User: How can a nanobody grip a helical surface where acidic side chains surround a small hydrophobic patch? The site is on toxin RelE2 from Alphaproteobacteria.

Target: MNIKFSGRAEADLDAIHDYIARHNEAAAERVIQRILQAVAVLENFPLLGRDGSVDGTREFPIARLPYFVVYRIVDEAQLRVLTIMHTARQYPPS

Starting nanobody: EVQLVESGGGVVQPGRSLRLSCAASGFDISFYSMHWVRQAPGKGLEWIGNIGSDGSTNYNPSLKSLVTISRDDSTNTLYLQMNSLRAEDTAIYYCARAFFSNGRLNYWGKGTLVTVSS

Predicted starting complex, target first:
């Protein structure tokens, strides 16, 4: 299954990096790598995420990080990451 | 720690070809847009091109026929092939990693000098 990131999800990755990097560049890089690794797991196991709050989406929490991946299985060949959310933030947006 | 180390520069005769390498460590290049940029003596930075996470390549139109960017994911290495070198190609050549969404280059190598001289 091929993974594609939406523009929103790409912007989320950059924002997460920048937020953490203000205080610790190495930690920012490690968090990004952990998120990318978690998304890569979904390439082989796309049903690991639970049914999402938004119809047609799935949510996959990232172990020991305060983030979860919101994604959609587009078809048997493609998975699209829609956004990466902090667990304390409101989702879906009101 | 993110590091980018360019190599393969040196003195080369006009008309020859040269392949530069950029060894990446601390991250997986297959997830990122990776770029080559050069700076000739006394000039500003000139963008050469990139290879995206999907393997697609884009080039500076003025250099398009002379350069090829590729990567080897198994060795985490980015390459720049340059052909038909001329004295005007004398420059420091840098590799860089872009942010995901805005094309901002946030990690740079220290560069490798290419001198095209007879």

Advisor: It has to cover the patch while accommodating carboxylates that are costly to remove from water. The structures and binding outcomes here are all in silico predictions, reflecting a model's view of the interface. Numbering is sequential along each chain and follows no antibody scheme.

At the start, binder Phe100 in CDR3 lies across target Glu10, Leu13, Asp14, Ile32 and Leu36, while binder Arg97 and Arg104 pair with target Glu29 and Asp18, respectively. Each variant is compared with the parent sequence, meaning the best design so far.

User: What does Y32V/F100G do?

Advisor: It underperforms in silico. Binder Tyr32 in CDR1 only grazes the target, but glycine at 100 removes the ring covering the hydrophobic patch and loosens the loop. No reliable pose emerges. The missing ring is a plausible cause, though the edits are not separated.

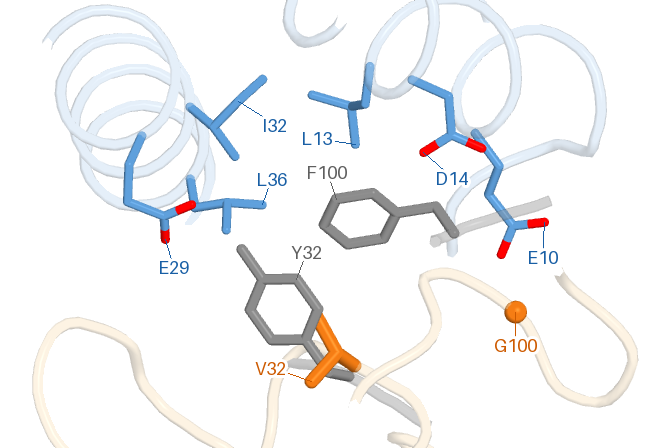
Y32V/F100G laid onto the parent's pose, with old side chains gray, new ones orange and target residues, including Leu13, Ile32 and Leu36, blue. Each close-up shows one of several predicted models, with close polar atoms joined by dashes; the text follows the consensus of the predictions, so the two can differ.

User: And Y32F/R97K?

Advisor: The predicted effect is strongly negative, and the binder has no dependable placement. Position 32 loses its hydroxyl. Lysine keeps the charge at CDR3 position 97, but may lack the reach and forked hydrogen bonding that arginine offers target Glu29.

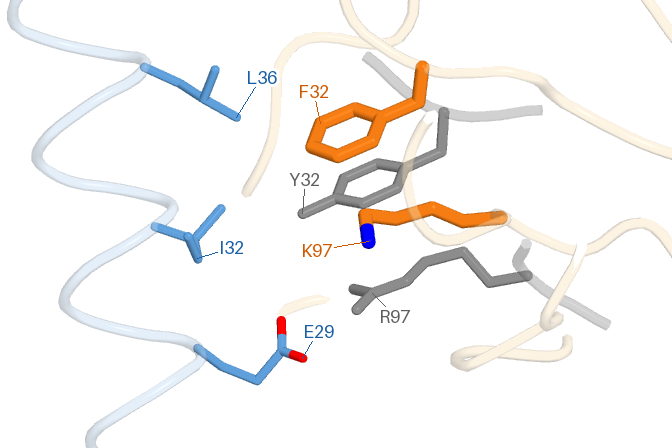
Y32F/R97K beside target Glu29, Ile32 and Leu36.

User: How does N106L/Y107E fare in CDR3?

Advisor: It underperforms badly in silico, with no trustworthy pose. In the parent sequence, binder Asn106 brushes target His17, while binder Tyr107 rests against target Glu25 and hydrogen-bonds to it. Glutamate at 107 would face that acid, so repulsion may contribute.

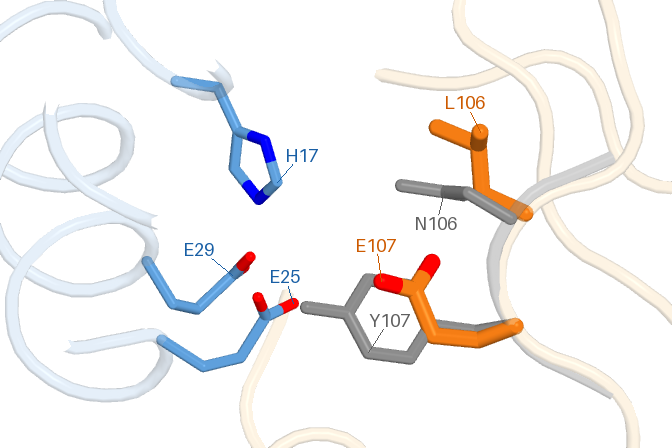
N106L/Y107E laid onto the parent's pose near target His17, Glu25 and Glu29.

User: What about G26E/F100Y?

Advisor: This has a large negative predicted effect. Binder Gly26 in CDR1 makes a backbone hydrogen bond to target Gln33, which a less flexible residue might disturb. Tyrosine at 100 brings a hydroxyl toward the hydrophobic patch, where it may lack a partner. Without a credible pose, both explanations remain guesses.

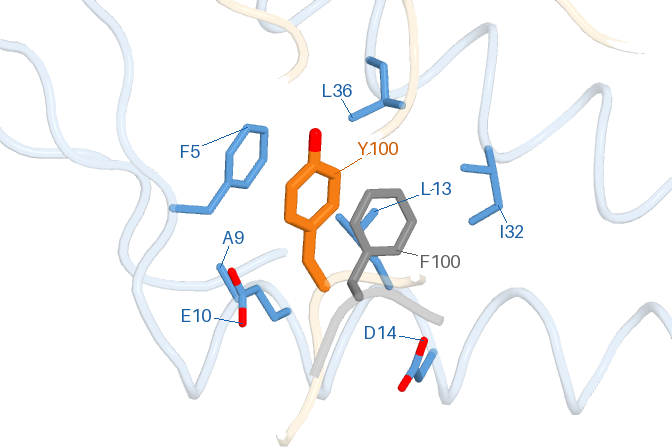
F100Y among target residues including Leu13, Ile32 and Leu36.

User: What happens with D28I/Y32F in CDR1?

Advisor: The variant underperforms by a wide margin in silico and cannot be placed reliably. Both edits remove polar groups, but binder Asp28 has no lasting target contact and Tyr32 only marginal ones. The contacts do not explain the drop.

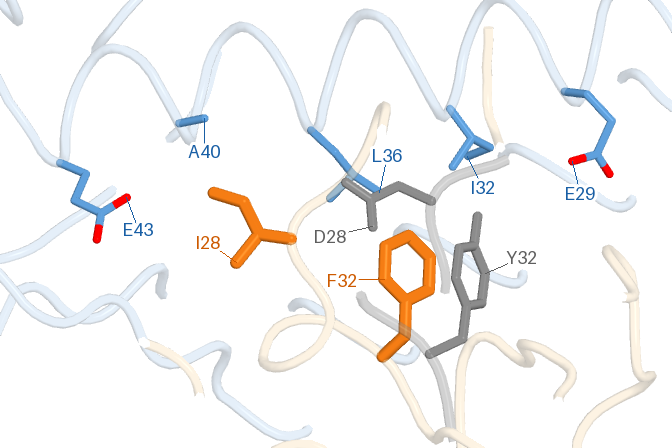
D28I/Y32F with target Glu29, Ile32, Leu36, Ala40 and Glu43.

User: And F27Y/F99I?

Advisor: The predicted effect is negative, and the pose is uncertain. Binder Phe27 in CDR1 skims target Glu29 and Gln33, whereas binder Phe99 in CDR3 lies against target Asp14, His17 and Asp18. Branched isoleucine may fit there less well than a flat ring, though the added hydroxyl at 27 could also matter.

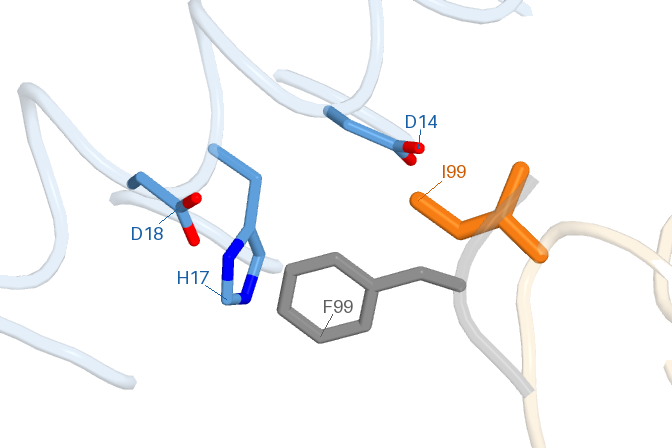
F99I laid onto the parent's pose beside target Asp14, His17 and Asp18.

User: What does S30K/Y32F do?

Advisor: Predicted binding is essentially unchanged, so neither edit is kept. Binder Ser30 in CDR1 has no steady partner, but lysine reaches target Glu43 to form a salt bridge, and binder Phe32 settles against target Leu36. An exposed salt bridge may be worth little, or it may offset a cost of Y32F.

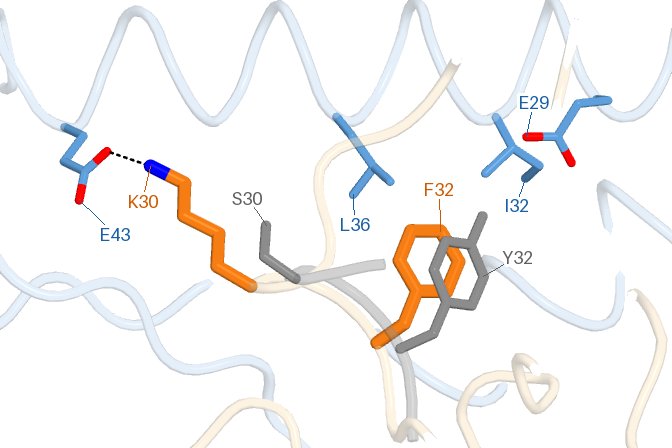
S30K/Y32F near target Glu29, Ile32, Leu36 and Glu43.

User: How about S30Q/N102T?

Advisor: It comes out about level with the parent sequence in silico and is not carried forward. Binder Gln30 finds no lasting contact, and threonine at CDR3 position 102 grazes target Asp14 as asparagine does. Nearby, binder Ser101 trades a hydrogen bond to target Asp14 for packing against Ala11, perhaps an even exchange.

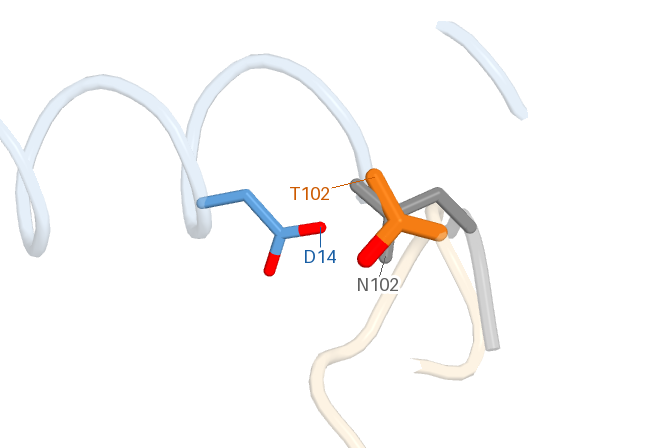
N102T next to target Asp14.

User: And F31L/Y107H?

Advisor: This variant underperforms in silico, with no convincing pose. Binder Phe31 in CDR1 leans on target Leu36, and leucine offers less surface for that contact. Histidine at 107 is shorter than tyrosine and may miss target Glu25. The pair alone cannot show which edit matters.

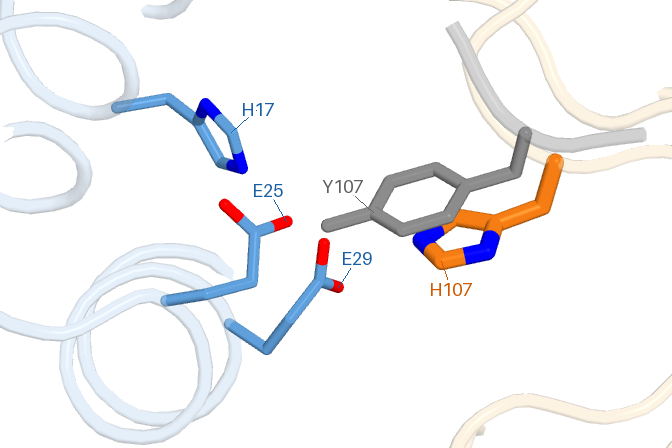
Y107H with target His17, Glu25 and Glu29.

User: What comes of F99E/Y107H?

Advisor: The predicted effect is positive, and this becomes the parent sequence. The contacts do not explain why. Binder Glu99 sits near the like charges of target Asp14 and Asp18, and binder His107 hardly reaches target Glu25. Binder Arg104 loses its salt bridge, while Ser101 again swaps a hydrogen bond for contact with target Ala11. Since histidine at 107 is acceptable here, F31L looks the likelier culprit in the previous variant.

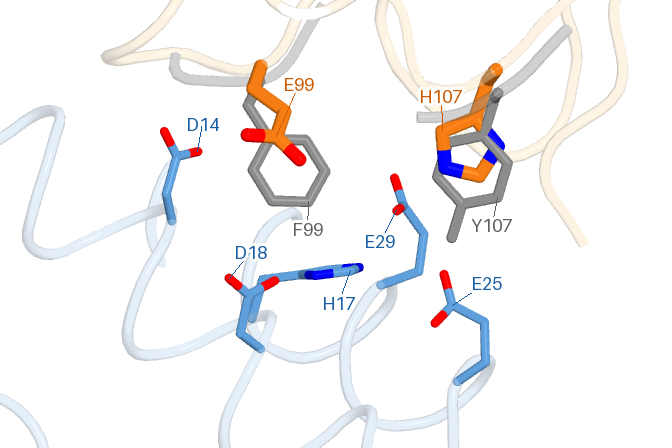
F99E/Y107H facing target Asp14, His17, Asp18, Glu25 and Glu29.

User: What does F31V/D54Y do to that sequence?

Advisor: It underperforms severely in silico and leaves the pose unresolved. Valine at 31 may be too short to cover target Leu36. In the parent sequence, binder Asp54 in CDR2 forms a salt bridge with target Lys4, which neutral tyrosine cannot reproduce. Either loss could contribute.

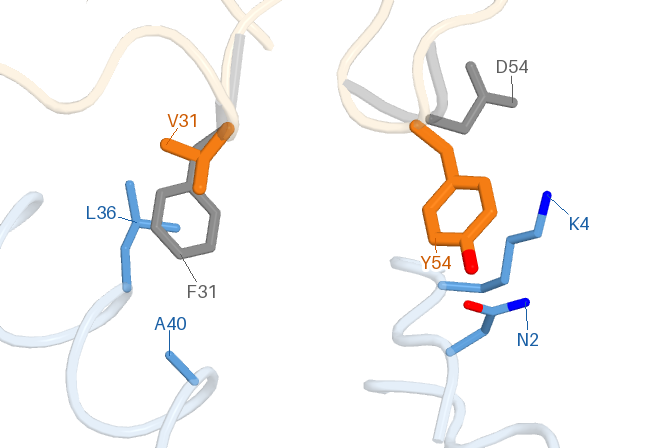
F31V/D54Y laid onto the parent's pose near target Asn2, Lys4, Leu36 and Ala40.

User: And E99R/N102T?

Advisor: It outperforms the parent sequence in silico, and both edits are carried forward. Binder Arg99 lies along target Asp14 and forms a salt bridge with Asp18, putting a complementary charge where glutamate faced two acids. Binder Thr102 still only brushes target Asp14. The charge reversal is the likelier cause, since N102T also appears in a neutral variant, but it is not isolated.

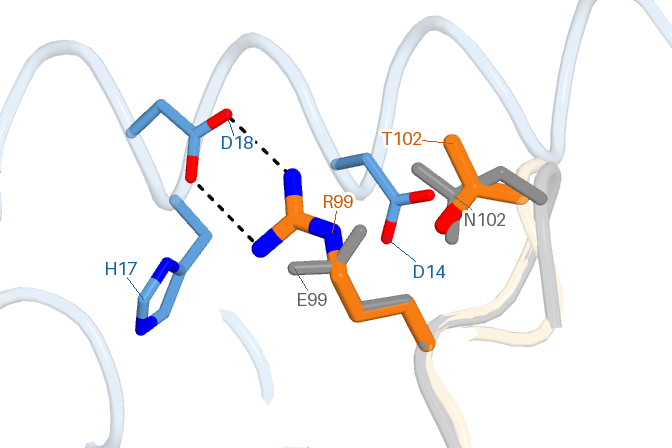
E99R/N102T beside target Asp14, His17 and Asp18.

User: How does R97N/S101R fare?

Advisor: Its predicted effect is sharply negative, with no reliable placement. Asparagine at 97 is short and neutral, so it cannot keep the salt bridge to target Glu29. Binder Ser101 in CDR3 nestles against target Glu10 and Ala11 and makes a backbone hydrogen bond to Asp14. Arginine may be too bulky there despite its suitable charge.

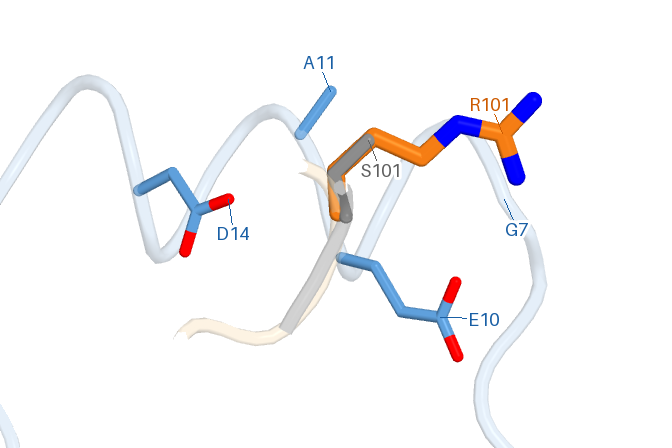
S101R near target Gly7, Glu10, Ala11 and Asp14.

User: What about G26Q/D28L?

Advisor: The predicted effect is neutral, and the parent sequence stays. Before and after, binder position 26 only skims target Glu29 and Gln33, and binder position 28 skims that same glutamine. These CDR1 sites seem peripheral enough to accept both edits.

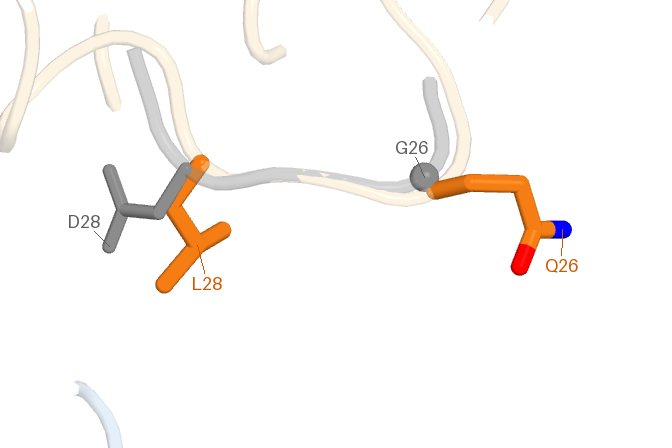
G26Q/D28L, with no target residue close enough to draw.

User: And Y32F/R99F?

Advisor: In silico, it underperforms heavily. In this parent sequence, binder Tyr32 hydrogen-bonds to target Gln33 and rests on Leu36, and phenylalanine keeps only the packing. Binder Phe99 contacts target Asp14 and His17 but gives up the salt bridge to Asp18. Binder Thr102 gains a backbone hydrogen bond to target Asp14, apparently too little to offset those polar losses.

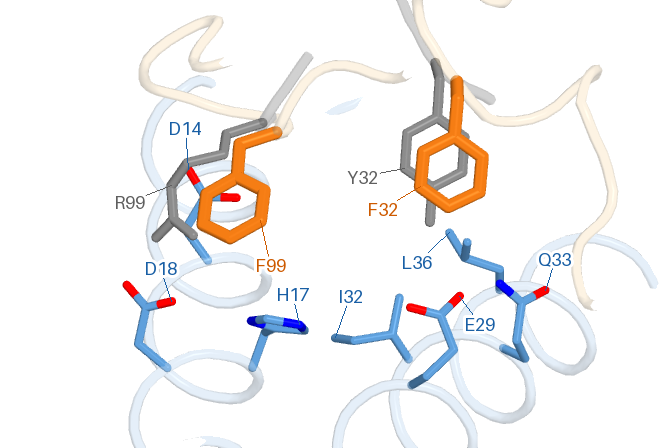
Y32F/R99F with target residues including Asp14, Asp18, Gln33 and Leu36.

User: What happens with R99L/H107Y?

Advisor: The predicted effect is strongly negative. Binder Leu99 still touches target Asp14 but cannot pair with Asp18. Binder Tyr107 hydrogen-bonds to target Glu29, which histidine only grazes, and binder Ser101 regains its hydrogen bond to target Asp14. A drop despite those gains suggests that the charge at 99 matters, although the return to tyrosine may carry its own cost.

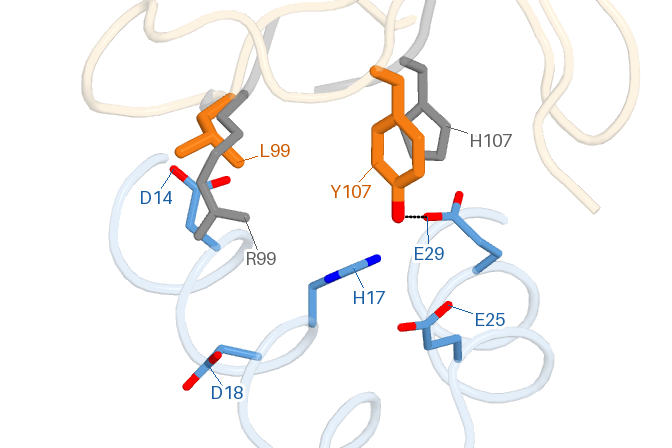
R99L/H107Y facing target Asp14, His17, Asp18, Glu25 and Glu29.

User: And R97K/T102H?

Advisor: It greatly underperforms the parent sequence in silico, without a dependable pose. Histidine adds bulk at binder position 102, which has only slight contact with target Asp14. Lysine at 97 again accompanies a large loss, suggesting that charge alone does not reproduce arginine's pairing with target Glu29.

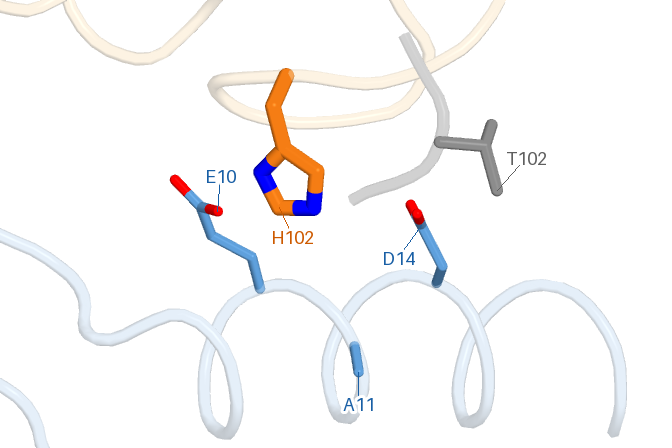
T102H laid onto the parent's pose near target Glu10, Ala11 and Asp14.

User: Which design ranks highest overall?

Advisor: The one carrying F99R/N102T/Y107H relative to the start. It far outperforms the starting nanobody in silico, and its interface is predicted with moderate confidence.

Final nanobody: EVQLVESGGGVVQPGRSLRLSCAASGFDISFYSMHWVRQAPGKGLEWIGNIGSDGSTNYNPSLKSLVTISRDDSTNTLYLQMNSLRAEDTAIYYCARARFSTGRLNHWGKGTLVTVSS

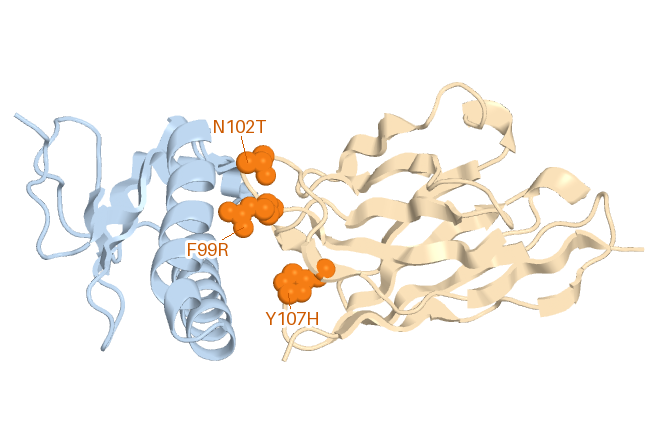
The final complex, with the target pale blue, the binder pale orange and the side chains changed by F99R/N102T/Y107H as orange spheres.

User: So what does this target want from a binder?

Advisor: The predictions favor an aromatic centre flanked by arginines, though paired edits make each assignment an inference. Binder Phe100 covers target Leu13, Ile32 and Leu36. Binder Phe31 extends that cover over target Leu36 and Ala40, while binder Tyr32 adds packing and a hydrogen bond to target Gln33. Binder Arg97 pairs with target Glu29, which the binder's framework Val2 also touches, and binder Arg99 pairs with target Asp18. A small residue at binder position 101 appears to suit the close approach where the loop's backbone bonds to target Asp14.

The predictions argue against shrinking the binder's rings at 31 and 100, adding a hydroxyl at 100, replacing Arg97 even with lysine, crowding 101, or exchanging Arg99 for a hydrophobic residue. At 107, histidine is accepted and glutamate looks risky. Binder positions 26, 28, 30 and 102 tolerate some edits with little predicted change, so the aromatic centre and its two arginines are the features to preserve first.